Biochemist: How does a binder cover a hydrophobic patch bordered by both acidic and basic side chains? That is the problem this largely helical site on ATP synthase subunit delta poses for a 70-residue minibinder.

The target is: MPRAASARRYAQAVFELALENRELEKWFDDLTLLSDSVSNQEFLDFLSQPRVTSEEKIRVVRDALGDSVGPLALNLMSLLATKNIAHILPGITDQYQELLDAQQGIERAETVTAIPLDDDEQRRVTEMLSAMSGRDVRLTTRVDAEILGGMIIRIGDRVMDGSTRSRLQAMRRELAERG

The starting design is: PSPAEEEEELLIFGIKFLIRNYPRVYYAMAKLDAAGGPDVKDENDPQPEEHRRVYIIAKEFARLLDELDQ

Predicted starting complex, target first:
Amino acid sequence: MPRAASARRYAQAVFELALENRELEKWFDDLTLLSDSVSNQEFLDFLSQPRVTSEEKIRVVRDALGDSVGPLALNLMSLLATKNIAHILPGITDQYQELLDAQQGIERAETVTAIPLDDDEQRRVTEMLSAMSGRDVRLTTRVDAEILGGMIIRIGDRVMDGSTRSRLQAMRRELAERG
Amino acid sequence: PSPAEEEEELLIFGIKFLIRNYPRVYYAMAKLDAAGGPDVKDENDPQPEEHRRVYIIAKEFARLLDELDQ
């Protein structure tokens, strides 16, 4: 929790570098690889050991990732490792995705359901939300068995209770009247 | 811009500076620390003023980032 603001700042800095170098997609690919590397618990534990020197961390990061990511992404990884905060990389990647989506005019949406949506259901919800908003939509899904309604949808700053087909159709009409 | 916005811009600039210059910045700071600080002359250093400037800037941004990362 206290590190959320830190991940945002690193993501903003990386996003600005990516804009300057016209490498938005490449940087996202590199951040994804870096995030994947720290999901390996052995690798993260190594970077976190007090007896491992910063020089050793820099060398190991270069050897492990130097052929996989660009030079600035490698520098970011080395910086985070020597500060002992490599664990925030997934947060950095998520915040970078948010910035990238905003740059591309992609609307983010979340659904909360009591039972998981399958791939076809997710696709249908995404298409419906895109039609309603007039923008491409990136949908994430979450399961919360304790919700009282059928489906809750968060899109932009709005929250919609879309528990039935008729409710969703009514919401579609309201969004179309906005614009 | 407000003082809070200026601080945020400075922090973002500092992170970009460190990313652009890592790990060179780390080694420059470590070398000067081992020599007793940025004011101690290193006879083998071909660019002592540049390394001194990098040390001062990087140390200040590293300090600010340590506060941020807490």
């Amino acid at each position: 929790m206290p590190r959320a603001a830190s991940a945002r700042r690193y993501a903003q800095a990386v996003f600005e570098l990516a804009l300057e170098n016209r490498e938005l997609e490449k940087w996202f690919d590199d951040l994804t690889l870096l995030s994947d590397s720290v999901s390996n618990q052995e690798f993260l534990d190594f970077l976190s050991q007090p007896r491992v020197t910063s020089e050793e961390k820099i060398r190991v990061v270069r050897d492990a990732l130097g052929d996989s990511v660009g030079p600035l992404a490698l520098n970011l990884m080395s910086l985070l490792a020597t500060k002992n905060i490599a664990h925030i990389l997934p947060g950095i990647t998520d915040q970078y995705q948010e910035l990238l989506d905003a740059q591309q005019g992609i609307e983010r949406a979340e659904t909360v359901t009591a039972i998981p949506l399958d791939d076809d259901e997710q696709r249908r919800v995404t298409e419906m939300l895109s039609a309603m908003s007039g923008r491409d939509v990136r949908l994430t899904t979450r399961v919360d068995a304790e919700i009282l309604g059928g489906m809750i949808i968060r899109i932009g700053d709005r929250v919609m209770d879309g528990s039935t087909r008729s409710r969703l159709q009514a919401m579609r009409r309201e969004l179309a009247e906005r614009g | 811009p407000s003082p809070a916005e200026e601080e945020e811009e400075l922090l973002i600039f500092g992170i970009k500076f460190l990313i652009r210059n890592y790990p060179r910045v780390y080694y420059a700071m470590a070398k000067l620390d081992a020599a007793g600080g940025p004011d101690v002359k290193d006879e083998n250093d071909p660019q002592p003023e540049e390394h001194r400037r990098v040390y001062i800037i990087a140390k200040e941004f590293a300090r600010l980032l340590d506060e941020l990362d807490q």

Structural biologist: The binder lays its first helix across the patch, while its second reaches the basic edge. All structures and changes in binding here are computed predictions, not laboratory measurements. Each design adds mutations to the template, meaning the best design so far.

Biochemist: What does A62D+D69L do to the starting design?

Structural biologist: Predicted affinity stays about the same. On the binder's second helix, L69 keeps contact with target I85 but loses aspartate's hydrogen bonds to S6 and Y10 and its salt bridge to K83. The new D62 pairs with target K83, which may compensate. Neither mutation is kept.

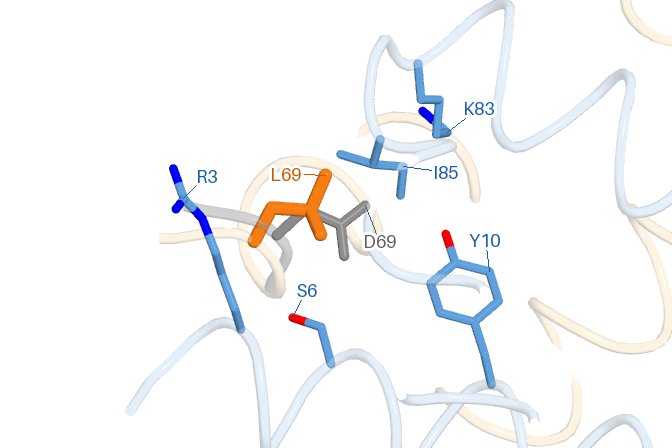
D69L near target R3, S6, Y10, K83 and I85, with the old side chain gray, the new one orange and target residues blue. Only one of the repeated predictions is pictured each time, with dashes for its possible hydrogen bonds; the description keeps to bonds found in a majority of the models.

Biochemist: And I19S+L65Q?

Structural biologist: That is expected to reduce affinity. I19, on the first helix, nestles against target L17, L72 and L76; serine retains only the backbone hydrogen bond to N75. Binder position 65 merely grazes the target either way, so I suspect the lost hydrophobic packing, though the effects aren't separated.

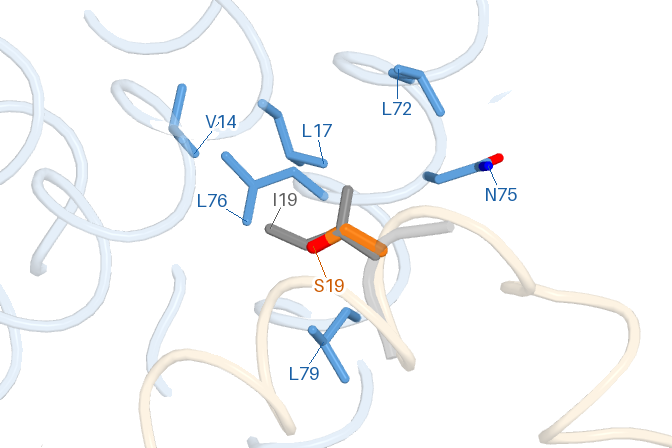
I19S among target V14, L17, L72, N75, L76 and L79.

Biochemist: What about E9R?

Structural biologist: Predicted binding is essentially unchanged. The binder's glutamate has no consistent partner, whereas arginine forms a salt bridge with target E16. That pairing alone isn't enough to replace the template.

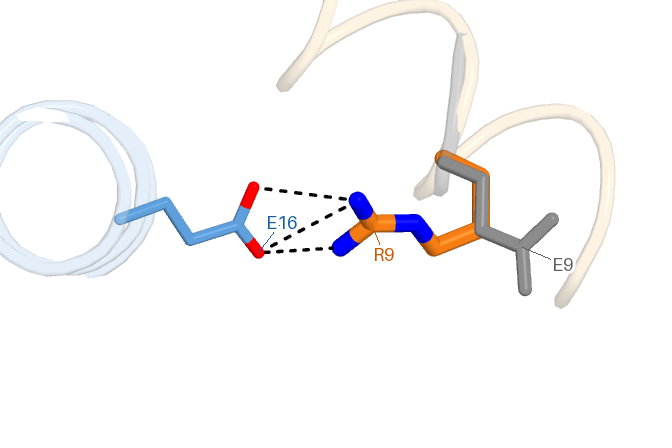
E9R beside target E16.

Biochemist: How does I19E+D66N+D69A fare?

Structural biologist: It brings a large predicted loss, with no reliable bound arrangement to inspect. Plausibly, a charge is unwelcome among the target's leucines, while removing both aspartates forfeits their salt bridges to target K83. I can't apportion the blame.

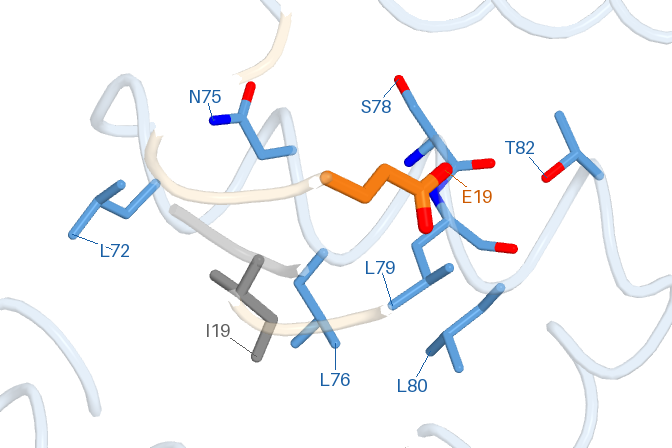
I19E overlaid on the template's pose, near target L72, N75, L76 and L79.

Biochemist: And Q70D, at the binder's end?

Structural biologist: No appreciable change is predicted. Either side chain only brushes target P2, so the starting design remains the template.

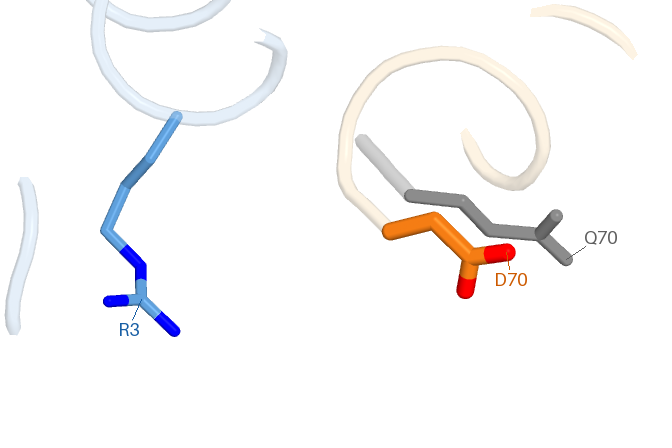
Q70D with target R3.

Biochemist: What happens with E9R+Y26A+L68A?

Structural biologist: Predicted affinity increases, and this becomes the template. The new arginine again pairs with target E16. Y26A gives up packing against target S54, E55 and I58 and a hydrogen bond to E55, while L68A largely withdraws from target R9. With so much contact removed, the gain has no obvious structural explanation, and E9R alone is neutral.

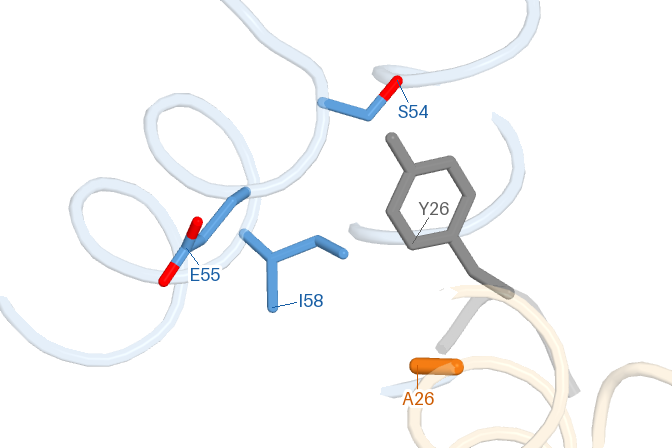
Y26A opposite target S54, E55 and I58.

Biochemist: What does Y22M do on that template?

Structural biologist: It is predicted to boost binding and is carried forward. This first-helix methionine still rests against target N75, S78 and L79, without tyrosine's contact with I58 or hydrogen bond to T82. A slimmer, flexible side chain may fit that surface more comfortably.

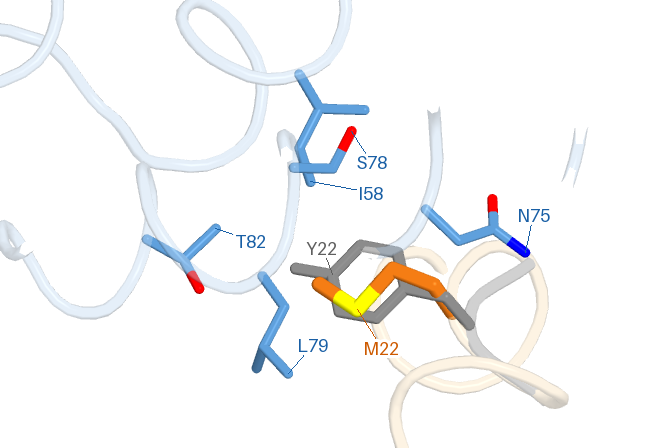
Y22M with target I58, N75, S78, L79 and T82.

Biochemist: How about I15M+D66E?

Structural biologist: That gives a predicted loss. Binder M15 touches target R9, Y10 and A13 just as isoleucine does, and E66 preserves the salt bridge to target K83. The contacts don't account for the result.

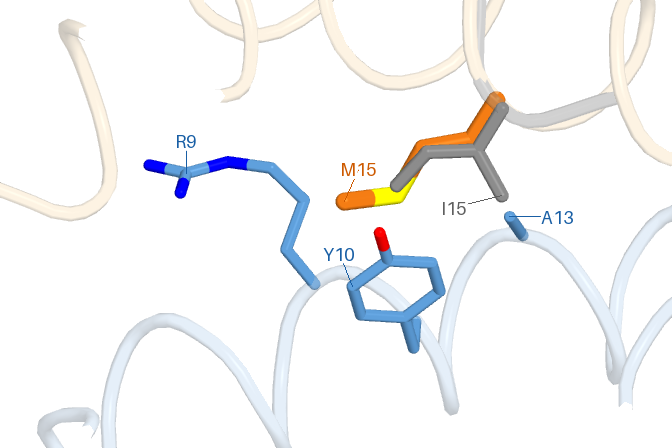
I15M beside target R9, Y10 and A13.

Biochemist: And E8Q?

Structural biologist: Predicted affinity holds roughly steady. Glutamine replaces the packing and salt bridge to target R9 with a hydrogen bond, suggesting that a neutral polar partner suffices here. The template keeps E8.

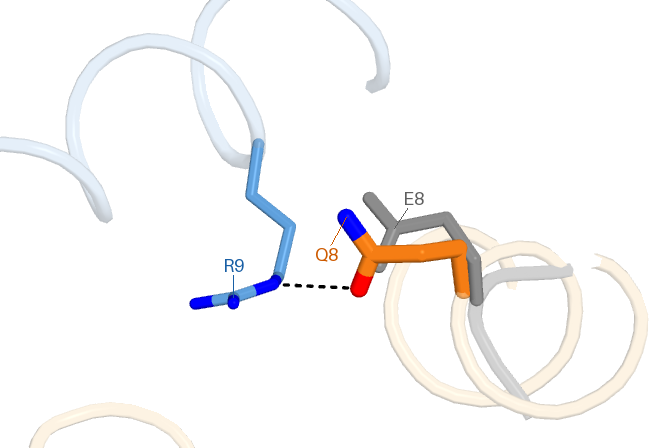
E8Q beside target R9.

Biochemist: What comes of A68W?

Structural biologist: It is expected to reduce affinity sharply. Tryptophan presses against target R9, which alanine scarcely reaches, and the salt bridge that binder D69 makes with that arginine in this template disappears. Bulk near the end of the second helix may disturb the neighboring polar contacts.

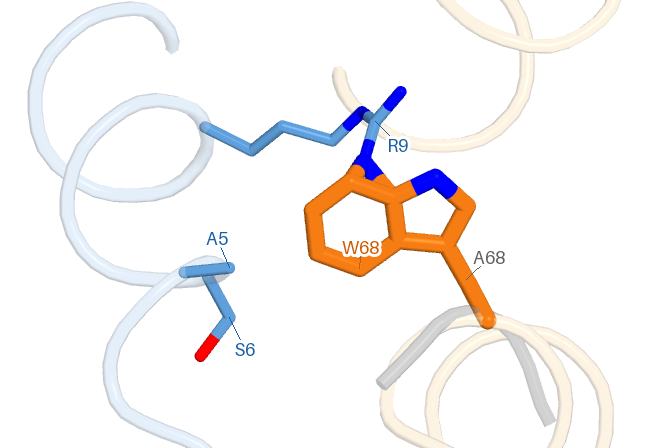
A68W near target A5, S6 and R9.

Biochemist: And K16A+R20D?

Structural biologist: Predicted affinity decreases. Binder K16 forms salt bridges with target E16 and E20, and binder R20 with E20, while both lean on target L17. Alanine keeps only the L17 contact, and aspartate just skims target L72. This acidic edge appears to suit long, positive side chains, which offer both hydrocarbon and complementary charge.

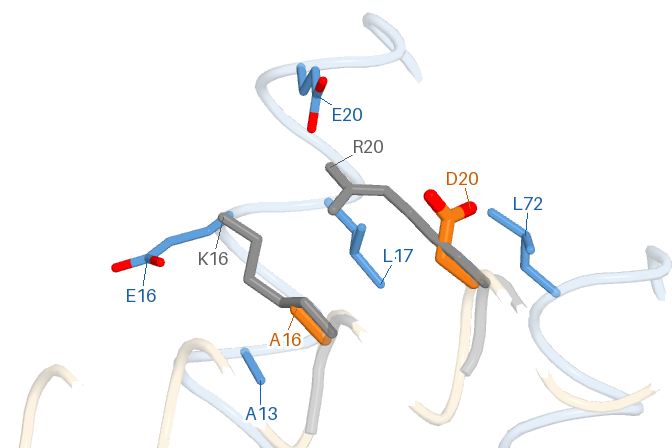
K16A+R20D with target A13, E16, L17, E20 and L72.

Biochemist: Where does E8Y+I19Q land?

Structural biologist: It is predicted to diminish binding greatly, and the binder can't be placed with confidence. Tyrosine cannot reproduce the salt bridge to target R9, and glutamine would bring a polar amide to the target's leucines. Either could contribute.

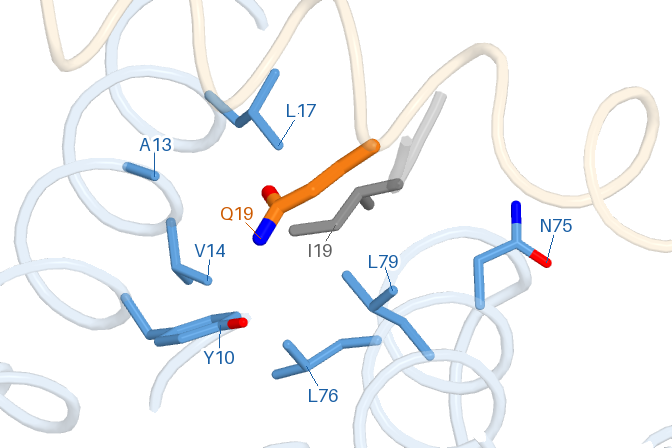
I19Q superimposed on the template's pose, near target V14, L17, N75, L76 and L79.

Biochemist: What about M22L+L65V+A68Q?

Structural biologist: This design shows a predicted loss. Binder L22 keeps methionine's partners and adds target I58, while positions 65 and 68 remain at the fringe. Binder D69 switches its salt bridge from target R9 to K83. None of that clearly identifies a cause.

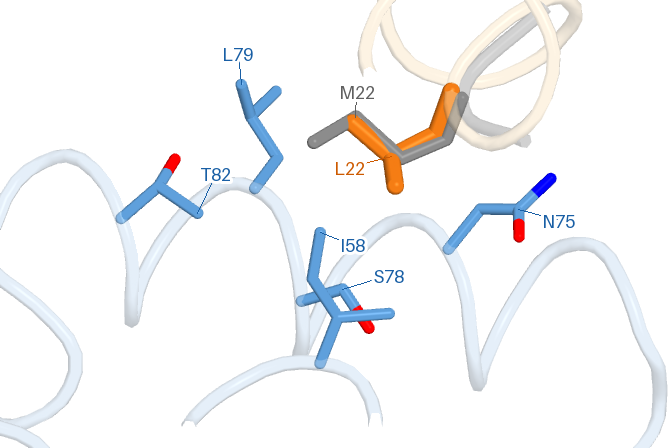
M22L with target I58, N75, S78, L79 and T82.

Biochemist: And I19R+D69N?

Structural biologist: Predicted affinity decreases steeply, with no trustworthy model of the complex. Arginine would put charge where isoleucine meets the target's leucines, and asparagine cannot maintain the salt bridge to target R9. Both explanations are inferences from the template.

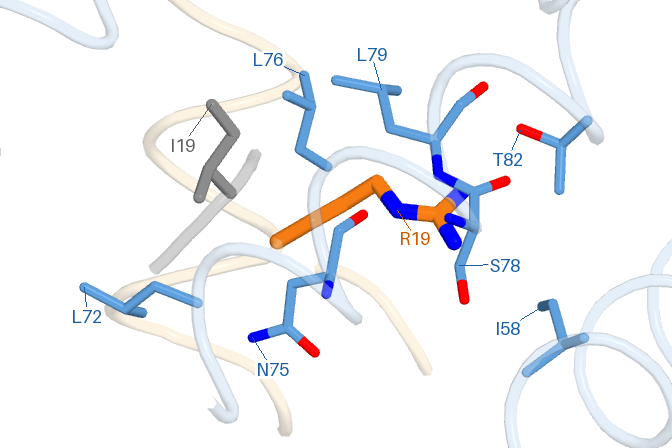
I19R placed on the template's pose, near target L72, N75, L76 and L79.

Biochemist: How does V54F+A62F compare?

Structural biologist: The pair is expected to enhance affinity and joins the template. On the second helix, A62 hardly reaches target K83, whereas phenylalanine lies against L79, T82 and K83. Binder D69 also regains its bonds to target Y10 and K83. The ring probably extends the hydrophobic interface, but F54 could contribute within the binder, although that position has no lasting target contact before or after.

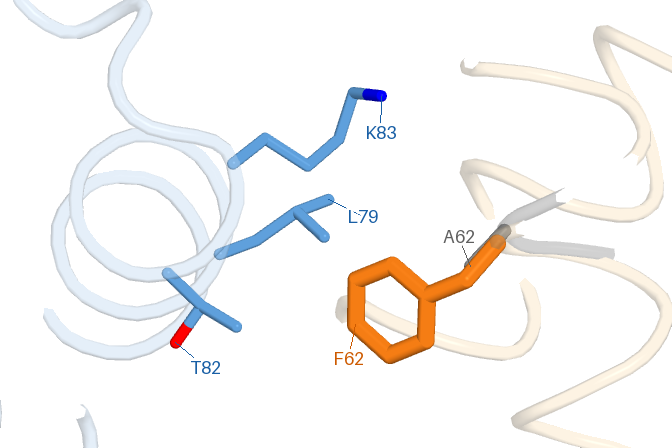
A62F beside target L79, T82 and K83.

Biochemist: What does D69V do?

Structural biologist: It is predicted to diminish binding. Valine loses the hydrogen bonds to target S6 and Y10 and the salt bridge to K83, leaving glancing contact with P2 and S6. Those polar bonds seem useful; the earlier D69L design may escape a penalty through its accompanying D62 or leucine's own packing.

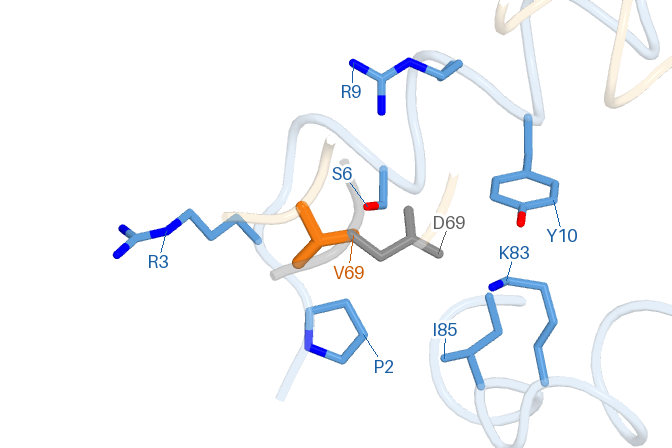
D69V near target P2, S6, Y10 and K83.

Biochemist: And L65K?

Structural biologist: The predicted loss is large. Leucine sits lightly against target R9, Y10 and K83. Lysine contacts Y10 but brings its positive charge close to target R9, so repulsion is a likely cause. Binder D66 also loses its salt bridge to target K83, and binder F62 its contact with T82.

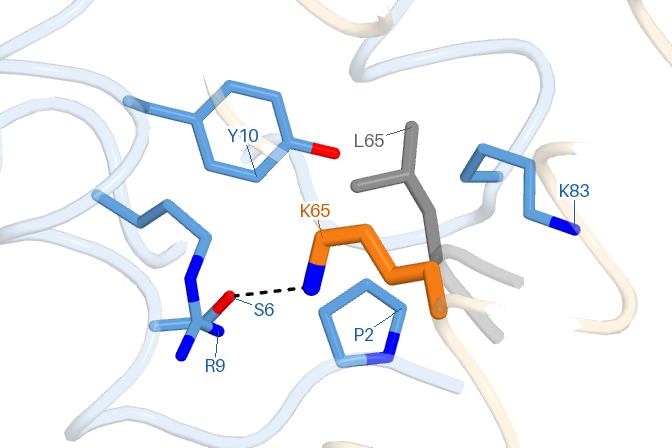
L65K near target S6, R9, Y10 and K83.

Biochemist: Which design ranks highest overall?

Structural biologist: The one carrying E9R+Y22M+Y26A+V54F+A62F+L68A, with a large predicted gain over the start and a confidently modelled interface.

Its sequence is: PSPAEEEERLLIFGIKFLIRNMPRVAYAMAKLDAAGGPDVKDENDPQPEEHRRFYIIAKEFFRLLDEADQ

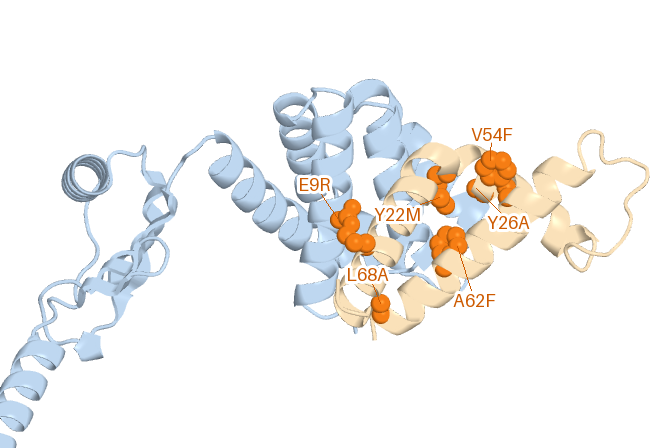
The whole final complex, with the target pale blue, the binder pale orange and side chains that differ from the start as orange spheres.

Biochemist: So what does this target want from a binder?

Structural biologist: The predictions favor a hydrophobic center with matched charges around it. On the binder's first helix, I19 meets the target's leucines, flanked by I15, L18 and a flexible M22. Every design replacing I19 with a polar or charged residue has lower predicted affinity, although each carries other mutations. F62, introduced together with F54, extends the nonpolar surface from the second helix.

At the edges, they favor positive binder residues at 16 and 20 facing target E16 and E20, aspartates at 66 and 69 facing target K83, and a polar partner at 8 for target R9. Binder D69 also supplies hydrogen bonds to target S6 and Y10. They disfavor positive charge at binder position 65 and a bulky ring at 68, where side chains that scarcely touch the target still lie close to its R9.